Engineer: The target is a DUF3558 domain-containing protein from Chryseolinea.

Target sequence: MTKYMFILMMLSLFGFEERNAVRKNFFECVSQADAERILGLPAKETDHSSEENNGVSRFECTFTATENAGPDKISHLYYIYEQYKSPDLAHQAYQGILSSNTGMTGQKQVDTIGDESWLHTDNENFELLIFRKNNHMVRVKINKLTDKTSLPELMNVMSRMAATL

Starting binder: SLIRVVESDIEETKAKLREAKKPADKKLLRIYISLLKKYHRILKSIDENGDFGGLTEEEVKRFLKRLQRVMAKVAFTPGL

Predicted starting complex, target first:
């Protein structure tokens, strides 16, 4: 029964939200399949939110791996989409994020995704990709990298999203 | 085990707190540690007693939602 309670709690934590609703816009999250390709592990959506503040629409979602890739480690994929009133405002927000990371090692301008894009990784614990396309900005962060985490899949999923936006 | 994952996350977050410089980052990390410790207590109660340590199922769901929201905020905070 204690093990059964853990299973129920894990399902509550990981399987909370149904992502196949027909009314969802493609940019509100990544698909579970795409999240699993990036993480290299089975995963479930464990959080989502939406809000509008000062003319900025924001959607967030989180996927959590349902298998450990090593002792004491669970990987997460965090996603943020924001829609700004104009490309100039989105660019300003993008630059604000870059300036907040000034001086940190492992930053690389990518330029192949959207209008501008940037990758930040320590190659050990996390990967963060940010792009802007027109008045849209998207951020994806993978926490707790494993030998199964795929940067190529992250780049591919984000390229497809940027091309469609 | 999930209990061990949470213990590891607590220690990792304490290390980040020791190195954080901005007051807002320190405050966020203290909140996160507090939530991780509560999660640890809930998981221990499930494991040892088969219950939520005095919480209802709905209280646990609300707590997990808040924990997930704080985890996301930490994940997107520069330098953390």
């Amino acid at each position: 029964m204690t093990k059964y309670m853990f299973i129920l709690m894990m399902l509550s934590l990981f399987g909370f939200e149904e992502r196949n609703a027909v009314r969802k816009n493609f940019f509100e999250c990544v698909s579970q399949a795409d999240a699993e390709r990036i993480l290299g592990l089975p995963a479930k959506e464990t959080d989502h939110s939406s809000e509008e503040n000062n003319g900025v629409s924001r959607f967030e979602c989180t996927f959590t791996a349902t298998e450990n890739a090593g002792p004491d480690k669970i990987s997460h994929l965090y996603y943020i989409y924001e829609q700004y009133k104009s490309p100039d405002l989105a660019h300003q927000a993008y630059q604000g994020i870059l300036s907040s990371n000034t001086g940190m090692t492992g930053q690389k301008q990518v330029d192949t995704i959207g209008d501008e894009s940037w990758l930040h990784t320590d190659n050990e614990n996390f990967e963060l990709l940010i792009f802007r396309k027109n008045n849209h900005m998207v951020r994806v962060k993978i926490n707790k990298l494993t030998d199964k985490t795929s940067l190529p899949e992250l780049m591919n999923v984000m390229s497809r999203m940027a091309a469609t936006l | 085990s999930l209990i061990r994952v949470v213990e590891s996350d607590i220690e990792e977050t304490k290390a980040k707190l020791r190195e954080a410089k901005k007051p807002a980052d320190k405050k966020l990390l203290r909140i996160y540690i507090s939530l991780l410790k509560k999660y640890h207590r809930i998981l221990k109660s499930i494991d040892e007693n088969g219950d939520f340590g005095g919480l209802t199922e709905e209280e646990v769901k609300r707590f997990l939602k808040r924990l997930q929201r704080v985890m996301a905020k930490v994940a997107f905070t520069p330098g953390l």

All structures and binding effects here are predicted rather than measured.

What happens if the binder's first helix changes valine 5 to tyrosine and serine 8 to lysine?

Analyst: Val5 rests against target Asp72 and Ile74, and Ser8 grazes Asp72. The variant scores far below the start. It has no reliable placement; larger side chains may crowd this target loop, but neither mutation is isolated.

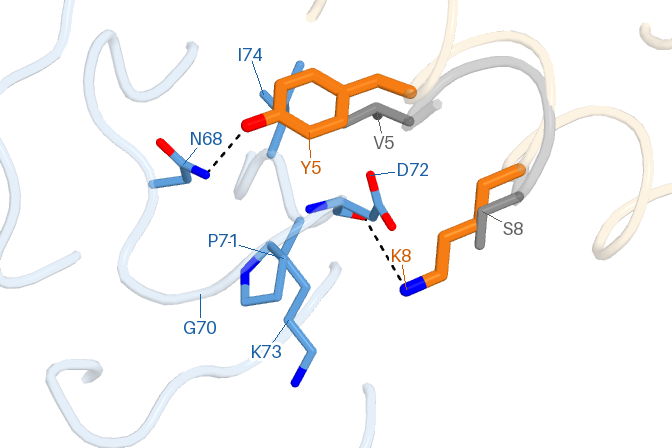
Valine 5 to tyrosine and serine 8 to lysine near target Asp72 and Ile74, with old side chains gray, new ones orange and target residues blue. In every panel, a dashed line is a polar contact in that particular model; the text follows the consensus of the predictions, so the two can differ.

Engineer: What about leucine 2 to tyrosine with glycine 50 to isoleucine?

Analyst: Leu2 brushes target Ile74, while Gly50, in a binder loop, has no lasting contact. Computed binding goes down sharply. No dependable pose emerges to explain why.

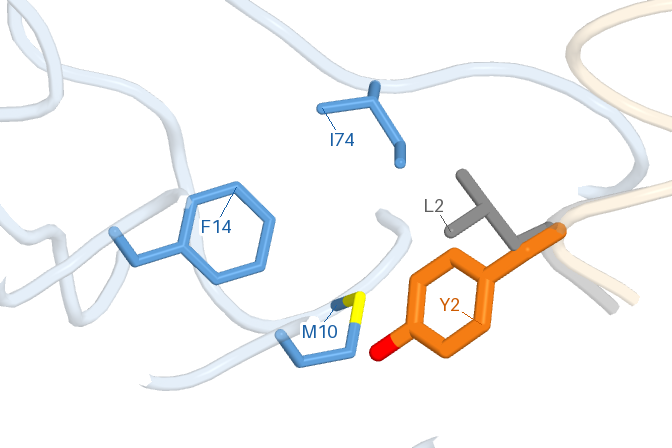
Leucine 2 to tyrosine, overlaid on the earlier pose, near target Met10, Phe14 and Ile74.

Engineer: And tyrosine 39 to leucine, in the second helix?

Analyst: Tyr39 makes no consistent target contact. The mutation is predicted to be very harmful. Leucine makes none either, so contacts don't explain this; the ring may support the binder's fold.

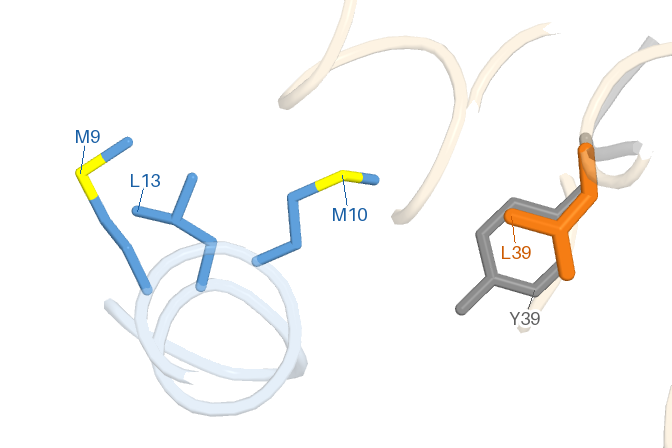
Tyrosine 39 to leucine, with target Met9, Met10 and Leu13.

Engineer: In the third helix, lysine 65 to asparagine and methionine 71 to tyrosine?

Analyst: Lys65 forms a salt bridge with target Asp47 and hydrogen-bonds to the His48 backbone; Met71 lies against target His76. The pair is predicted to be severely damaging. Its placement is uncertain, and either lost charge or added bulk could contribute.

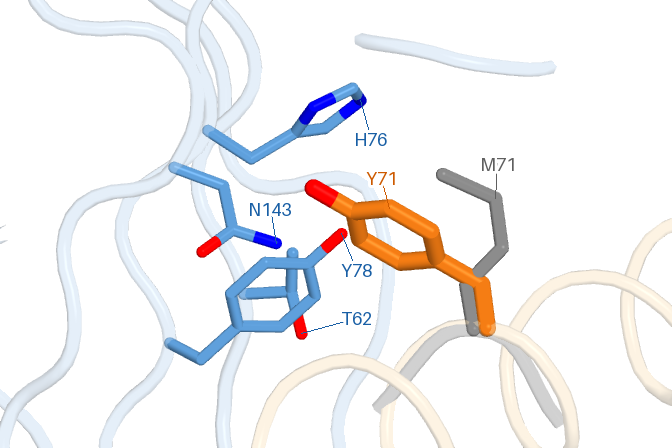
Methionine 71 to tyrosine, overlaid on the earlier pose, near target His76 and Tyr78.

Engineer: How about glutamate 12 to glutamine with lysine 65 to tyrosine?

Analyst: The originals form salt bridges with target Lys144 and Asp47, respectively. This variant scores far below the start. Both bridges vanish, and in a shifted pose binder Phe76 loses packing against target Leu128 and Lys141. New backbone hydrogen bonds to target Arg139 and Asn101 apparently cannot compensate.

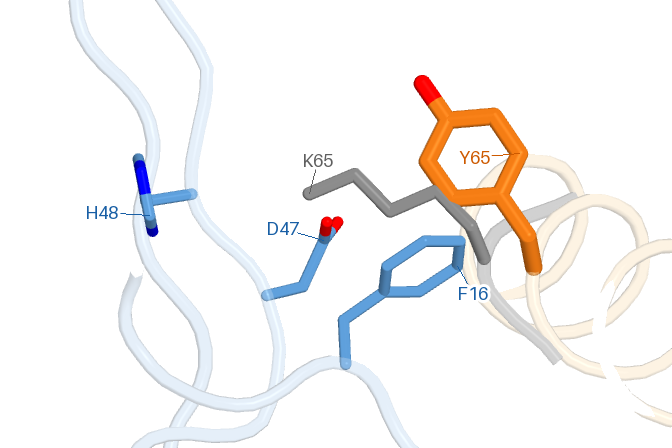
Lysine 65 to tyrosine, with target Phe16, Asp47 and His48.

Engineer: What does arginine 66 to glutamate do?

Analyst: Arg66, in the third helix, has no regular target partner. The reversal is predicted to be harmless but brings no clear gain, so it isn't kept. The binder shifts, gaining packing against target Met10 and Phe14 while its Arg69 loses a bridge to target Asp47. Those changes may cancel.

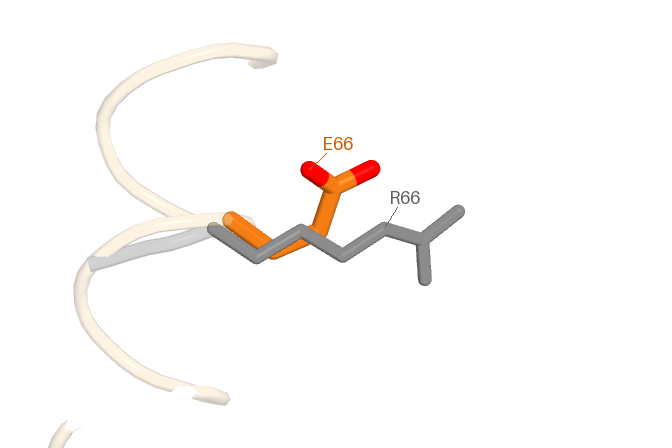
Arginine 66 to glutamate, with no target residue close enough to draw.

Engineer: Leucine 2 to arginine with phenylalanine 76 to glutamine?

Analyst: Leu2 only skims the target, but Phe76 nestles among target strand residues Tyr78, Tyr79, Ile80, Leu128, Arg139, Val140 and Lys141. Computed binding goes down steeply. The binder sits differently, and neither new residue holds a contact. Losing the ring's hydrophobic packing is the likelier cause, though it isn't isolated.

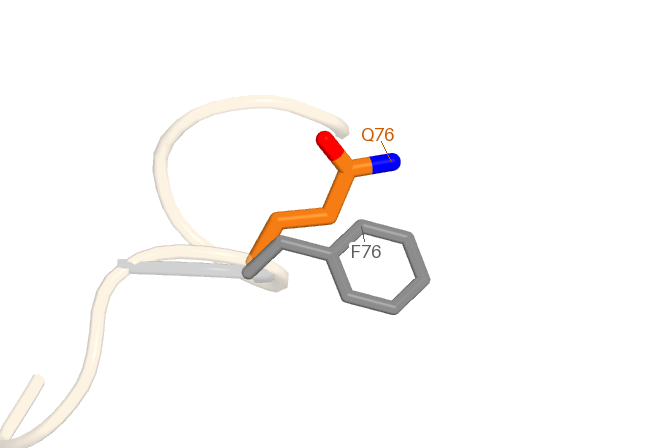
Phenylalanine 76 to glutamine, with the old binder overlaid on the new pose and no target residue within drawing range.

Engineer: And leucine 2 to tryptophan with alanine 75 to glutamate?

Analyst: Leu2 lightly touches target Ile74; Ala75 sits against target Tyr78, its backbone hydrogen-bonded to target Lys141. Together the mutations are predicted to be very harmful. No trustworthy pose results, perhaps because a long, charged side chain cannot fit alanine's space, though tryptophan may contribute.

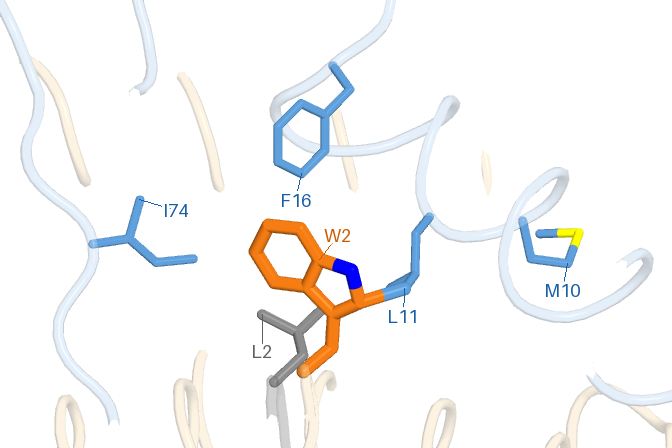
Leucine 2 to tryptophan, with target Met10, Leu11, Phe16 and Ile74.

Engineer: What of lysine 61 to histidine, leucine 64 to isoleucine and lysine 65 to tyrosine?

Analyst: Of these third-helix residues, only Lys65 steadily engages the target, at Asp47 and His48. The variant scores about level with the start, which remains the current lead. Tyr65 merely grazes target Asp47, so that bridge looks dispensable. This casts suspicion on the earlier mutations at binder positions 12 and 71.

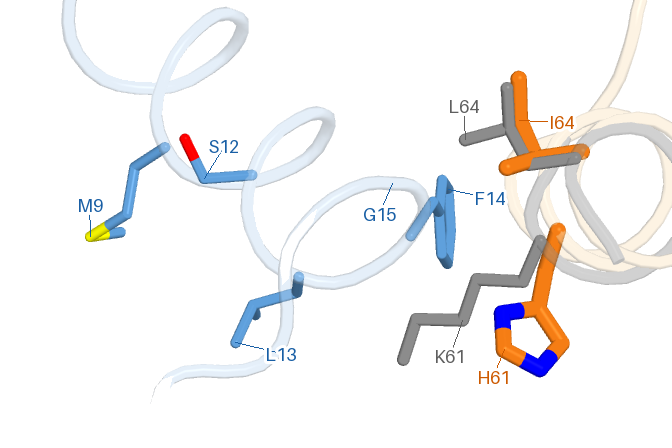
Leucine 64 to isoleucine and lysine 61 to histidine, with target Met9, Leu13 and Phe14.

Engineer: Valine 5 to tyrosine, glutamine 68 to glutamate and phenylalanine 76 to tryptophan?

Analyst: Val5 meets target Asp72 and Ile74, Gln68 meets target Asp47, and Phe76 covers the target's strands. The variant scores far below the current lead. With no settled pose, crowding by the larger rings and repulsion from Asp47 are only possibilities.

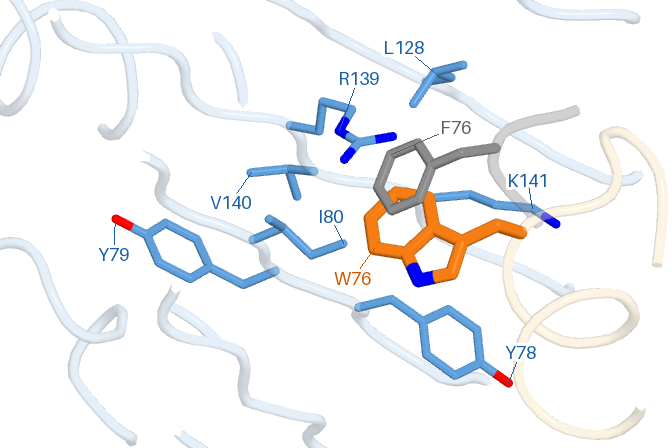
Phenylalanine 76 to tryptophan, with target Tyr78, Ile80, Leu128 and Lys141.

Engineer: How about alanine 72 to arginine with glycine 79 to valine?

Analyst: Ala72, in the third helix, touches target Tyr78; Gly79, in the tail, brushes target Asn101 and Met104. Computed binding goes up, making this the current lead. Arg72 keeps the Tyr78 contact, bridges to target Asp47 and Glu60, and hydrogen-bonds to target Ser49 and Thr62. Val79 just skims Met104. As the pose shifts, binder Gln68 gains a hydrogen bond to target Thr46, and binder Arg69 loses its Asp47 bridge. Arginine's reach into the acidic patch plausibly helps, but valine's share is unknown.

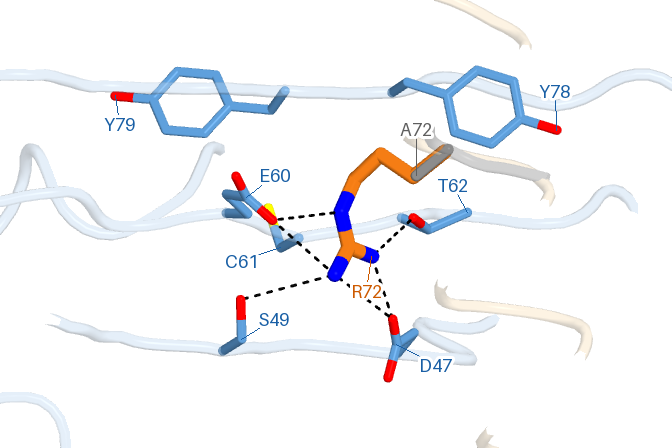
Alanine 72 to arginine, with target Asp47, Ser49, Glu60, Thr62 and Tyr78.

Engineer: What about alanine 75 to serine?

Analyst: Ala75 still contacts target Tyr78 and Lys141. This mutation alone is predicted to be severely damaging. The binder loses any reliable placement, suggesting that this snug spot cannot accommodate even a hydroxyl.

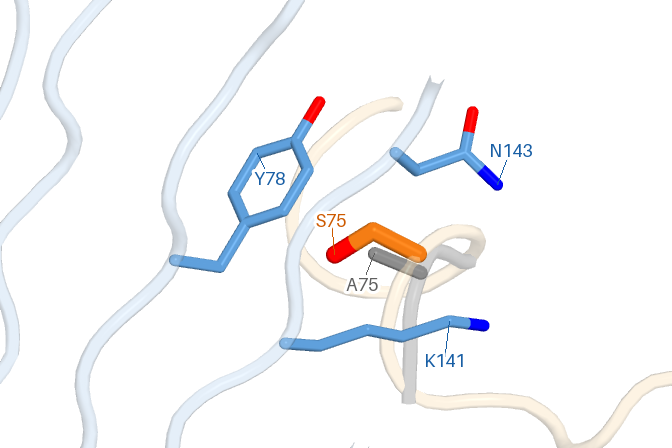
Alanine 75 to serine, with target Tyr78, Lys141 and Asn143.

Engineer: Asparagine 49 to histidine, glutamine 68 to arginine and methionine 71 to glutamine?

Analyst: Asn49, in the second helix, has no stable target contact. Gln68 engages target Thr46 and Asp47, and Met71 touches target His76. The variant scores above the current lead and replaces it. His49 remains unengaged, Arg68 lies against Thr46 and Asp47 without the hydrogen bond, and Gln71 rests on target Tyr78. Positive charge near Asp47 or the new packing may help; their effects aren't separated.

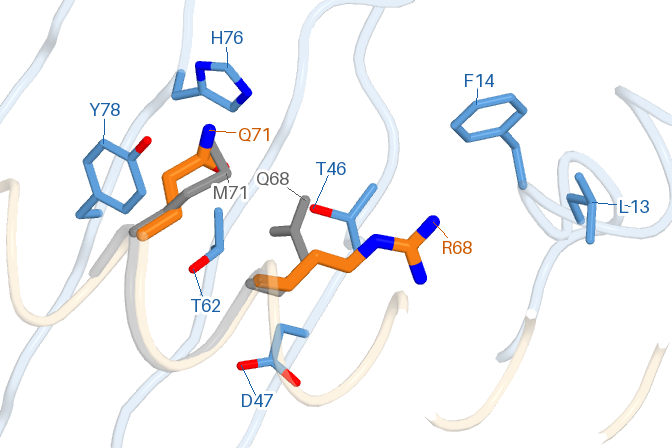
Glutamine 68 to arginine and methionine 71 to glutamine, with target Thr46, Asp47, His76 and Tyr78.

Engineer: And arginine 72 to leucine?

Analyst: Arg72 has its polar network with target Asp47, Ser49, Glu60 and Thr62, plus packing against Tyr78. The mutation is predicted to be advantageous and is carried forward. Leu72 gives up the network and fits against target Glu60, Tyr78 and Ile80. Nonpolar packing may be worth more here, since burying charged groups means stripping away their water.

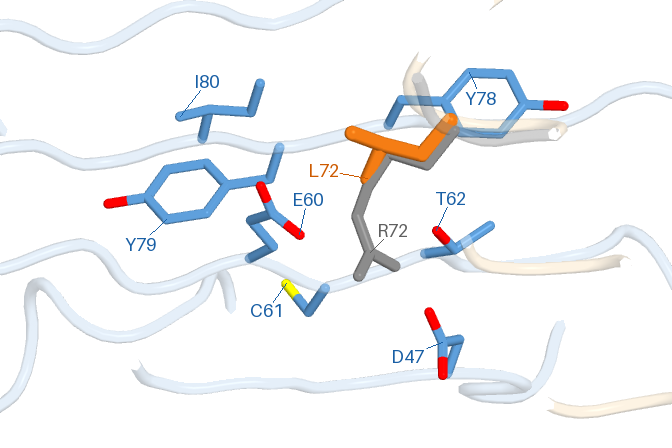
Arginine 72 to leucine, with target Glu60, Tyr78 and Ile80.

Engineer: What about valine 5 to arginine with leucine 72 to arginine?

Analyst: Val5 contacts target Asp72 and Ile74, and Leu72 has the packing just described. Computed binding goes down sharply. Arg5 keeps valine's partners and Arg72 regains its network, but the pose shifts. Binder Ile46 leaves target Met9, and binder Phe52 trades target Met9 and Leu13 for Leu11. Undoing leucine's gain probably explains part of the drop, with Arg5 adding to it.

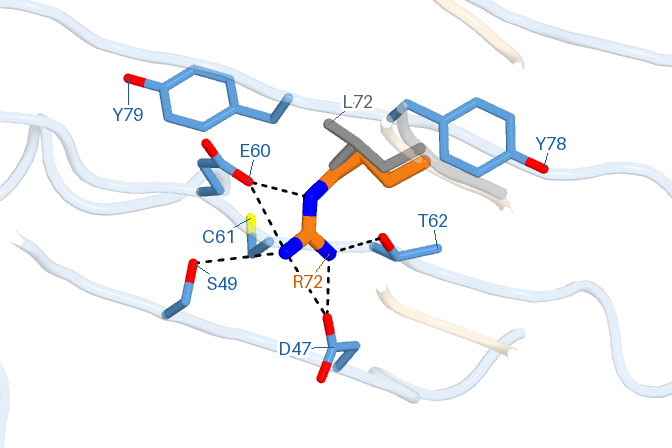
Leucine 72 to arginine, with target Asp47, Ser49, Glu60 and Tyr78.

Engineer: Valine 5 to lysine, glutamate 12 to aspartate and phenylalanine 52 to isoleucine?

Analyst: Val5 touches target Asp72 and Ile74, Glu12 pairs with target Lys144, and loop residue Phe52 lies on target Met9 and Leu13. The variant scores far below the current lead. Lys5 retains only Ile74, and Asp12 keeps its bridge while binder Asp9 loses its own to Lys144. In the shifted pose, binder Ile46 and Ile52 move to target Ile7, and binder Leu64 leaves Leu13. Several lost contacts may add up.

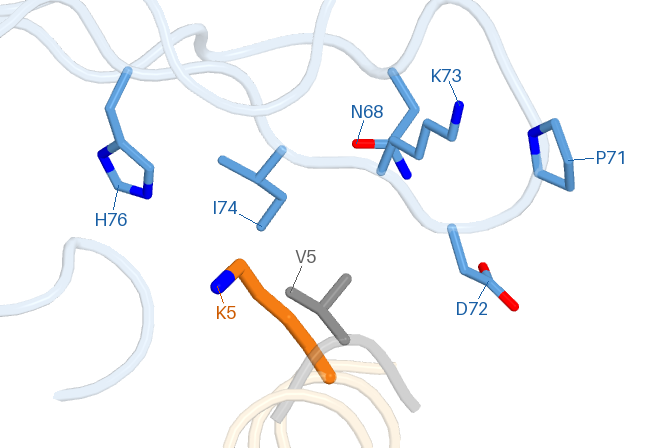
Valine 5 to lysine, with target Asp72, Lys73 and Ile74.

Engineer: Which design comes out best overall?

Analyst: The variant that introduced Leu72, which scores far above the start. It also carries His49, Arg68, Gln71 and Val79.

Final binder: SLIRVVESDIEETKAKLREAKKPADKKLLRIYISLLKKYHRILKSIDEHGDFGGLTEEEVKRFLKRLRRVQLKVAFTPVL

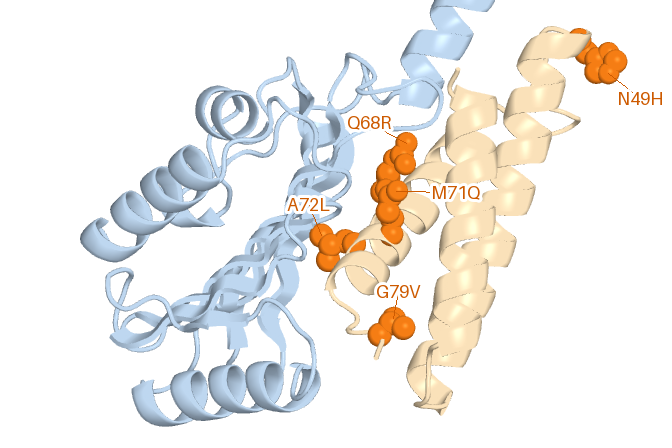
The final complex, with the target pale blue, the binder pale orange and side chains that differ from the start as orange spheres.

Engineer: What does this target want from a binder?

Analyst: The predictions favor a nonpolar helix face against the strands around target Tyr78: phenylalanine at binder position 76, a small alanine at 75, and leucine over arginine at 72. Alongside, binder Gln71 meets Tyr78, and binder Arg68 and Arg69 place positive charge by target Asp47.

They also favor keeping the binder's compact Val5 against target Asp72 and Ile74, its acidic Asp9 and Glu12 by target Lys144, and its hydrophobic Ile46, Phe52 and Leu64 along the target helix bearing Met9 and Leu13. That advice, like the case for Phe76, rests on contacts and combined mutations.

Binder positions 61, 65 and 66 appear more forgiving. The predictions argue against serine at 75 and leucine at 39 and, less directly, against bulky or charged residues at 5 or replacing Leu2 or Phe76.